An antibody Fv against a carrier domain-containing protein

The binder covers a mostly helical surface on a carrier domain-containing protein from Alphaproteobacteria, where nonpolar side chains lie among acidic residues, a serine and a lysine. All the structures and binding effects described here are computed predictions, not measurements.

Target sequence: MATEPEIYAALKEIFADVFMRDDLELTPALTAKDVKGWDSFKQIEIIMASEERWGIKFNTRELDSLQSVGDLVKVIAAKTA

Starting Fv: VH: QITLKESGPTLVKPTQTLTLTCTFSGFSLDDIYAFSSWIRQPPGKALEWLASIFALDGKEYNPSLKSRLTVTKDTSKNQVVLTMTNMDPVDTATYYCARIRFPGDAYWGQGTLVTVSS VL: DIQMTQSPSSLSTSVGDRVTITCRASQDINKKLAWYQQKPGKAPKLLIYDASKLQSGVASRFSGSGSGTDFTFTISSLQPEDVATYFCQQDESGHMTFGQGTKLEIK

In silico complex, binder last:
Amino acid sequence: MATEPEIYAALKEIFADVFMRDDLELTPALTAKDVKGWDSFKQIEIIMASEERWGIKFNTRELDSLQSVGDLVKVIAAKTA
Amino acid sequence: QITLKESGPTLVKPTQTLTLTCTFSGFSLDDIYAFSSWIRQPPGKALEWLASIFALDGKEYNPSLKSRLTVTKDTSKNQVVLTMTNMDPVDTATYYCARIRFPGDAYWGQGTLVTVSS
Amino acid sequence: DIQMTQSPSSLSTSVGDRVTITCRASQDINKKLAWYQQKPGKAPKLLIYDASKLQSGVASRFSGSGSGTDFTFTISSLQPEDVATYFCQQDESGHMTFGQGTKLEIK
Repeated sequence: MATEPEIYAALKEIFADVFMRDDLELTPALTAKDVKGWDSFKQIEIIMASEERWGIKFNTRELDSLQSVGDLVKVIAAKTA
Repeated sequence: QITLKESGPTLVKPTQTLTLTCTFSGFSLDDIYAFSSWIRQPPGKALEWLASIFALDGKEYNPSLKSRLTVTKDTSKNQVVLTMTNMDPVDTATYYCARIRFPGDAYWGQGTLVTVSS
Repeated sequence: DIQMTQSPSSLSTSVGDRVTITCRASQDINKKLAWYQQKPGKAPKLLIYDASKLQSGVASRFSGSGSGTDFTFTISSLQPEDVATYFCQQDESGHMTFGQGTKLEIK
């Protein structure tokens, strides 16, 4: 069972690897517009890494609803409860 | 097994719009990881990426050609469609559809030569 | 967009020789680089992905190395069937870019 603080910490590692940066601060409001290079391919990389990290599978409706990192954290928290 | 096949005209006149279709077998465009790319190669020259489209309707376009390109999908037919407006003889090339971005992906269509001449 | 500069543009050498081709990216792409072989009239064939990983079914004489901006492709002992054009492709950016290619011929 993953808590939101634990999910944010793990996502920071995923984002650091995907974007090759260690200076990203993940906040609930962070969106693709806030991160240079966050295109559709990077989006898929983040989703794949998240599925592997928590052993979960997203569906299209969940992914369509994502507007921010906060939304992603909530979906991960719900799927790991 | 995944296969891709391009279809469309092989000859267009300058100023006309080119429409190419890529038909997929072996995976569904409804898959959340579905994507495809259009890539062209002028005779004797380097490959040039044109556009990509994803399952969630995300689209990426080559910035130098963006005003001329549209990519769409028809999930019921498992097809992706590229349109390119205002064709010019310099656009003569072999056009490929492909799925090649992620580790181990190496799926190319056979390619279709499109000649643009008056 | 990330520019890929490949050298040499052509190479003529003998069967059994070691072949080295290089690619430079205009910015850091980590190890997200692929090497392709293309013969006339055919779609490209993936040889190496992630800079150094050999694609399934590809002969072990092909190899790749590098990370960041500088990458090298090697054929350890050139065979007659290796006559082709070779090029790199970065897949760090969703705006894929390709090297101009190296035409490899046998003397």

Binder residues carry the prefix H: for the heavy chain or L: for the light chain, and target residues have none. Numbering is sequential along each chain. Each round is compared with the parent sequence, the best design up to that point.

In the starting model, H:F35, H:F54, H:F102 and L:M96 are among the residues gathered around F41. The heavy chain extends across I44 and M48 to L63, while the light chain meets M20, D39, K42 and E45.

Following H:L56I and L:K32H in round 1, the Fv is predicted to bind far less tightly. In the parent sequence, H:L56 rests against T60 and L63, and L:K32 forms a salt bridge with E45. Isoleucine branches closer to the backbone, and histidine is shorter than lysine and mostly neutral. Either could be responsible, and the variant yields no reliable complex to inspect.

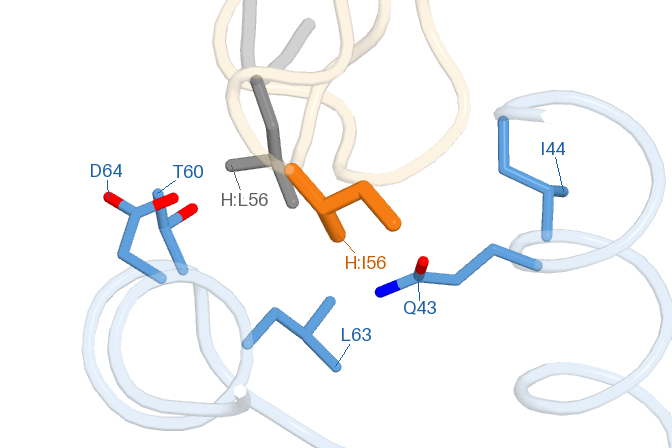
H:L56I near target residues T60, L63 and D64, with the old side chain gray, the new one orange and the target's residues blue. Here and below, any dashes link polar atoms that lie close in one sampled model; the text counts only contacts that most of the models share.

For the H:F102L and L:G94A variant of round 2, computed affinity holds about steady. The leucine keeps the contact with F41 but gives up I44 and E45, and H:F35 and H:S52 come away from F41. The alanine preserves a backbone hydrogen bond to D39 and adds packing there. Losses and gains may offset each other, and neither replacement is kept.

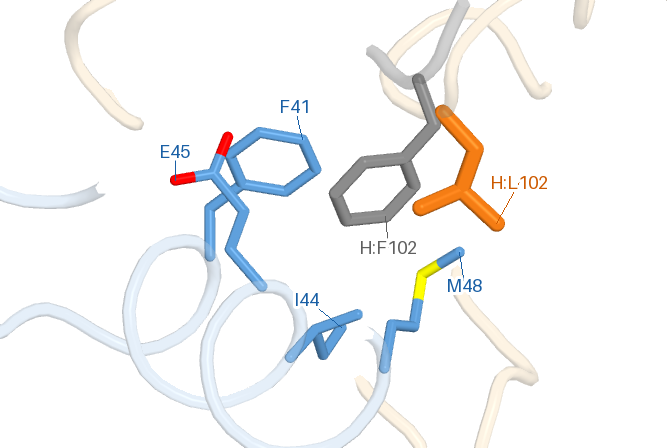
H:F102L beside target residues F41, I44, E45 and M48.

With H:Y33D and L:K32V in round 3, the complex is expected to form far less readily. H:Y33 normally lies against I44, I47 and M48 and hydrogen-bonds to E51. The variant cannot be placed with confidence, but aspartate would bring a negative charge near E51, and valine cannot pair with E45. Their separate effects are unresolved.

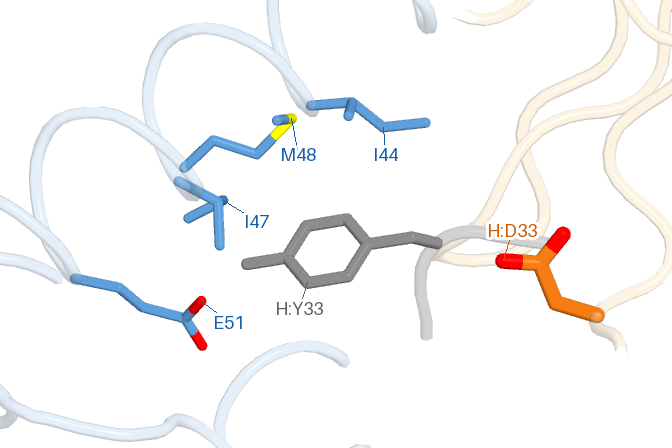
H:Y33D laid onto the earlier design's pose, with target residues I44, I47, M48 and E51.

Round 4 modifies the binder through H:I32T and H:L56R, and its predicted affinity falls. Both original side chains touch T60 and L63, and H:I32 also reaches F58. Polar and charged replacements plausibly suit this largely nonpolar patch less well, although no dependable model shows their contacts. The starting design remains the parent sequence.

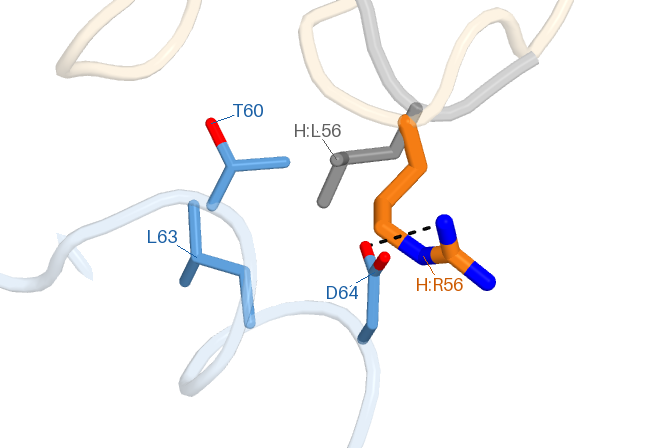
H:L56R near target residues T60, L63 and D64.

What L:D91L and L:S93V do in round 5 is boost predicted binding. L:D91 has no stable target contact, whereas the leucine grazes F41. L:S93 brushes D39, and the valine brushes both D39 and F41. Elsewhere, H:F102 gains M48 and L:D28 gains M20, while H:I32 loses T60 and H:Y33 loses I44 and I47. The new side chains touch too lightly to explain the gain, though a less polar setting for F41 may help. Both enter the parent sequence.

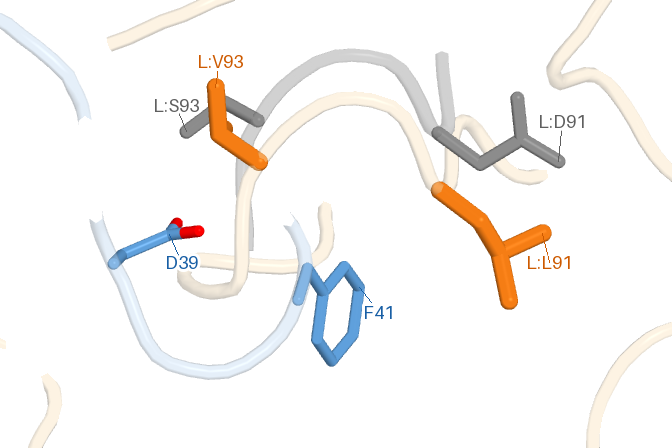
L:D91L and L:S93V with target residues D39 and F41.

The L:M96F variant of round 6 is predicted to bind far worse. L:M96 sits against F41, and with phenylalanine in its place no convincing binding arrangement emerges. The space beside F41 probably accepts a flexible chain more easily than a broad, rigid ring.

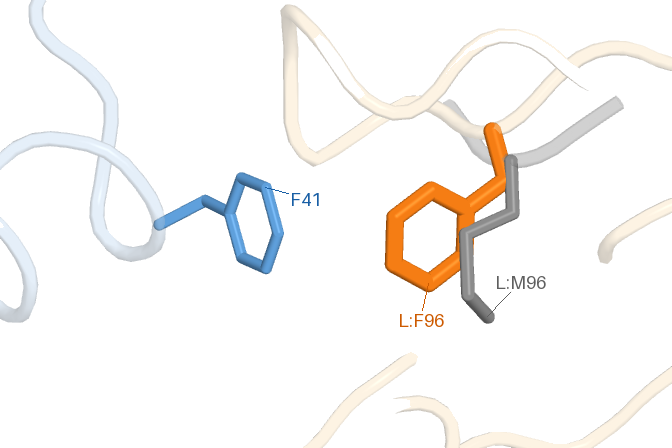
L:M96F beside target residue F41.

Following H:F35M and H:F102A in round 7, the Fv is expected to bind far less tightly. Methionine still reaches F41, but alanine retains only M48 from the former ring's contacts with F41, I44 and M48, and the binder shifts on the target. Lost nonpolar coverage is a likely cause, although the pair does not isolate it.

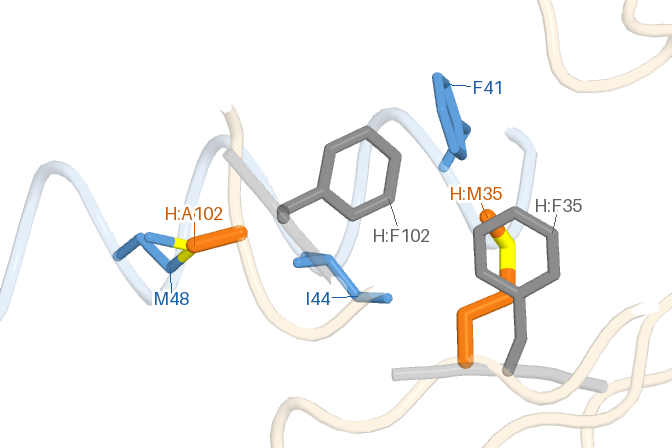
H:F35M and H:F102A with target residues F41, I44 and M48.

For the H:Y33T and H:F35S variant of round 8, modelled affinity declines sharply. Threonine touches I44 and M48 but lacks the hydrogen bond to E51, and serine leaves F41 to skim I44. The binder moves, and H:F102 loses its hold on F41, I44 and M48. One or both of the replaced rings may therefore help seat the neighboring loop.

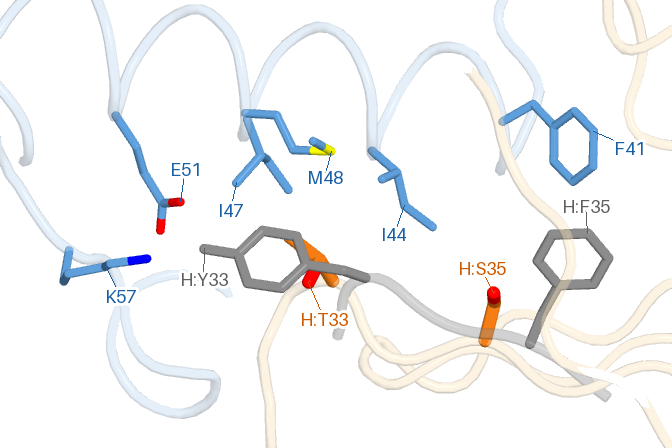
H:Y33T and H:F35S among target residues F41, I44, M48 and E51.

With L:E92Y in round 9, the complex is predicted to form more readily. The glutamate makes a salt bridge with K42 but also lies close to the like-charged E45. Tyrosine keeps the backbone hydrogen bond to K42 and settles against M20 and K42, while H:F102 gains contact with E45. Added packing and relief from repulsion appear to outweigh the lost salt bridge, and the replacement is carried forward.

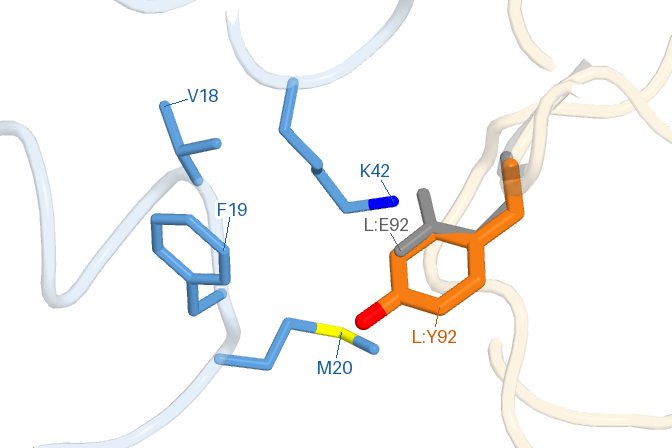
L:E92Y near target residues V18, F19, M20 and K42.

Round 10 alters the binder through H:F35M and L:V93I, and its computed affinity falls. Methionine maintains contact with F41, and isoleucine, like valine, only brushes D39, F41 and K42. L:L91 closes on F41 as H:F102 loses E45. These small differences do not clearly explain the decline, though methionine may fit F41 less well than a ring does.

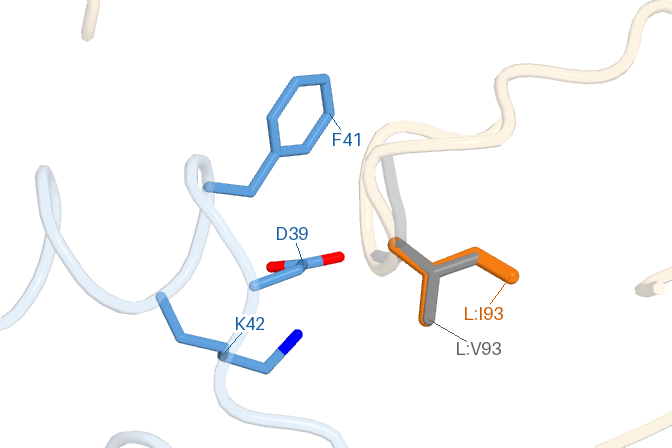
L:V93I with target residues D39, F41 and K42.

The effect of H:I32V and H:E60H in round 11 is to reduce predicted binding. Valine touches L63 just as isoleucine does. Histidine rests against S40 but lacks the glutamate's hydrogen bonds to that residue's side chain and backbone, and H:F102 again loses E45. The missing hydrogen bonds seem the likelier cause, but the smaller valine cannot be excluded.

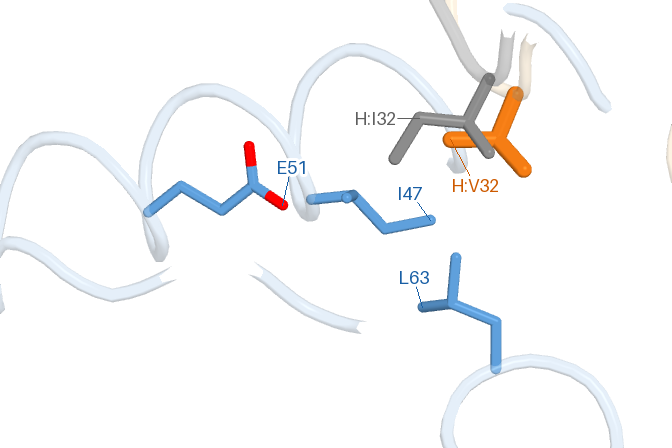
H:I32V near target residues I47, E51 and L63.

The H:Y33A variant of round 12 is expected to bind about equally well. Alanine still meets M48, while the packing and hydrogen bond with E51 disappear. Those interactions apparently add little net stability, perhaps because water serves E51 as well as the tyrosine hydroxyl does. The parent sequence keeps its tyrosine.

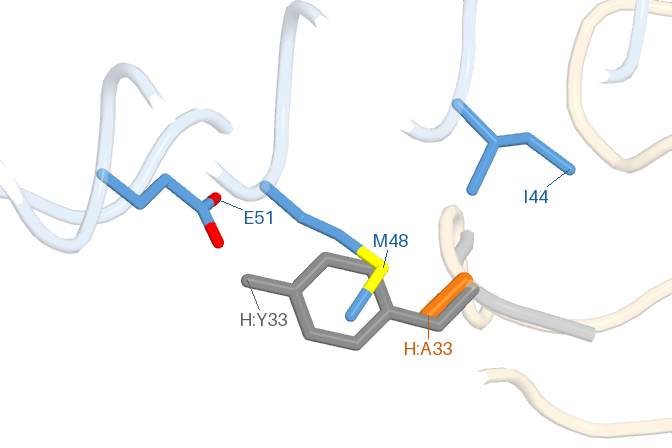
H:Y33A beside target residues I44, M48 and E51.

Following L:K32N in round 13, the Fv is predicted to bind far less tightly. The shorter, neutral asparagine loses the salt bridge to E45 and finds no lasting contact of its own. H:F102 also loses F41, and new heavy-chain contacts with S40, I47 and T60 do not compensate. This single replacement suggests that the charge pair is important, in agreement with rounds 1 and 3.

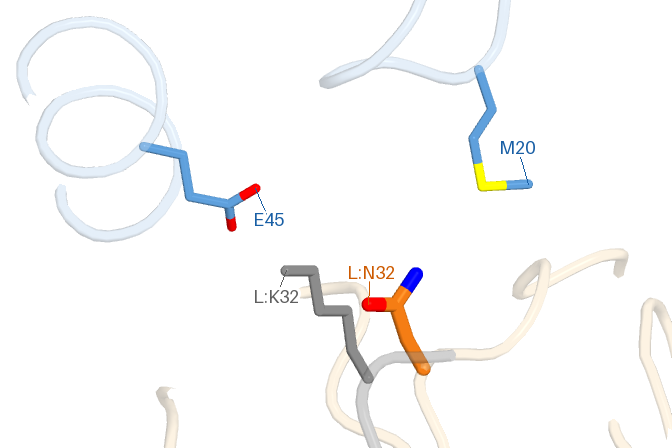
L:K32N with target residues M20 and E45.

For the H:F35M and H:E60R variant of round 14, computed affinity declines steeply. The original residues engage F41 and S40 respectively, and the variant's placement is too uncertain to assign new contacts. Arginine might seem a good partner for the nearby D39, but it is bulky and cannot accept hydrogen bonds as glutamate does. The methionine may share in the loss.

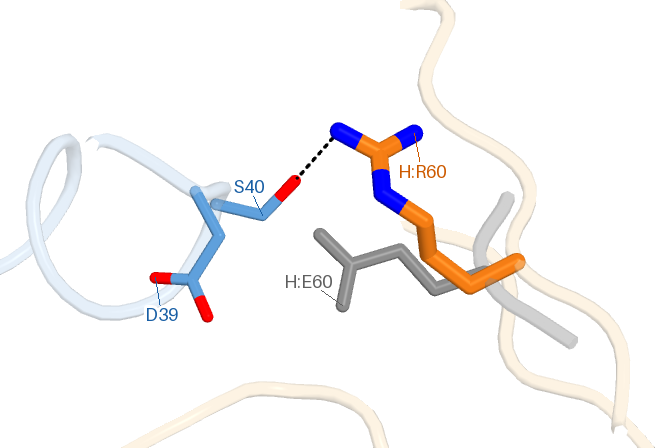
H:E60R near target residues D39 and S40.

With H:G58D and L:G94A in round 15, the complex is expected to form more readily. Where H:G58 has no stable contact, aspartate hydrogen-bonds to S40. The alanine keeps the backbone bond to D39 and adds packing against D39 and F41. H:E60 now also nestles against S40 and is no longer close to the charge of D39. Both replacements join the parent sequence, and since L:G94A is also paired in round 2, neither can be credited alone.

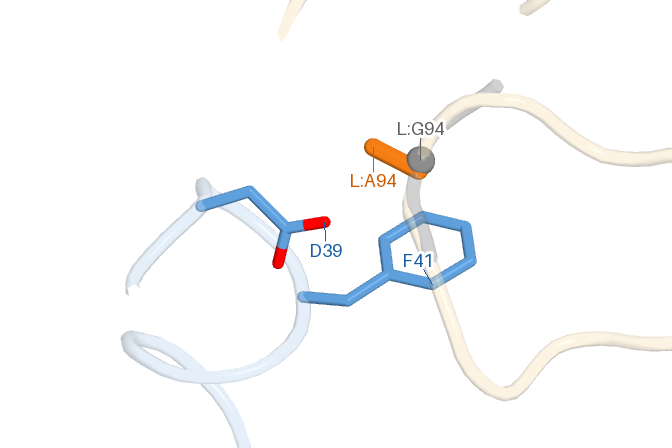
L:G94A beside target residues D39 and F41.

Round 16 changes the binder through H:L56M, and its predicted affinity holds about steady. Methionine covers T60 and L63, as leucine does, and extends to D64. Either nonpolar chain seems adequate for this patch, and leucine stays.

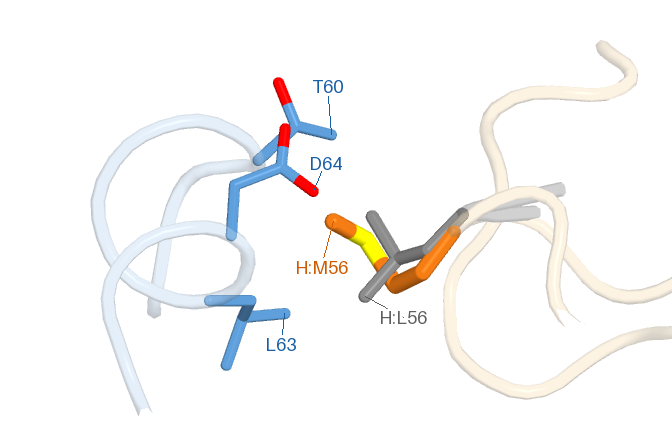
H:L56M with target residues T60, L63 and D64.

What H:Y33R does in round 17 is leave modelled binding much as it is. Arginine keeps the contact with M48 and exchanges the hydrogen bond to E51 for a salt bridge. Together with the alanine variant, this suggests that pairing with E51 counts for little, and the replacement is not kept.

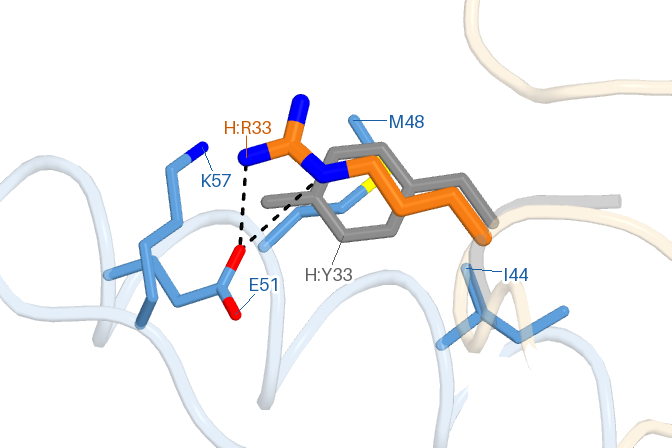
H:Y33R among target residues I44, M48, E51 and K57.

The best design overall comes from round 15. It carries H:G58D, L:D91L, L:E92Y, L:S93V and L:G94A, and is predicted to bind far better than the starting Fv.

Final sequence: VH: QITLKESGPTLVKPTQTLTLTCTFSGFSLDDIYAFSSWIRQPPGKALEWLASIFALDDKEYNPSLKSRLTVTKDTSKNQVVLTMTNMDPVDTATYYCARIRFPGDAYWGQGTLVTVSS VL: DIQMTQSPSSLSTSVGDRVTITCRASQDINKKLAWYQQKPGKAPKLLIYDASKLQSGVASRFSGSGSGTDFTFTISSLQPEDVATYFCQQLYVAHMTFGQGTKLEIK

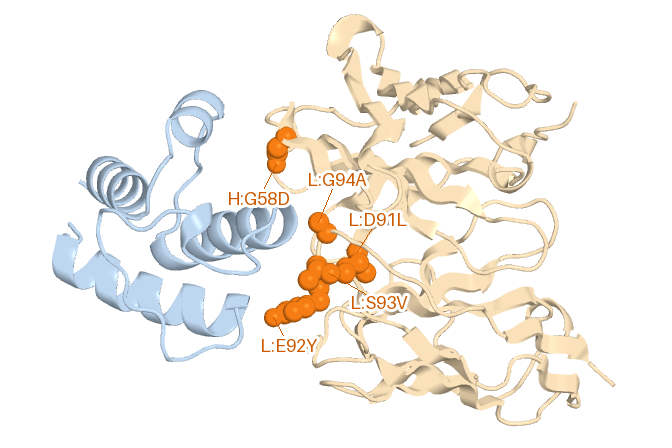
The whole final complex, with the target pale blue, the binder pale orange and the side chains that differ from the start as orange spheres.

The predictions favor a binder that surrounds F41 and its neighbors with well-fitted nonpolar side chains: a ring at H:F35, flexible methionine at L:M96 and a large hydrophobic residue at H:F102, alongside H:F54, which is never varied. They also favor lysine at L:K32 opposite E45, hydrogen-bond acceptors at H:D58 and H:E60 around S40, and an uncharged ring at L:Y92 against M20 and K42. Nonpolar residues at L:L91, L:V93 and L:A94 are supported only by paired replacements. Hydrophobic side chains at H:I32 and H:L56 appear to suit the L63 patch, while H:Y33 tolerates both alanine and arginine.

The clearest things to avoid are losing the lysine that pairs with E45 and putting phenylalanine at L:M96. Every variant that replaces H:F35 or H:E60 is also predicted to bind worse, as is the one that trims H:F102 to alanine, although each of these carries a second replacement.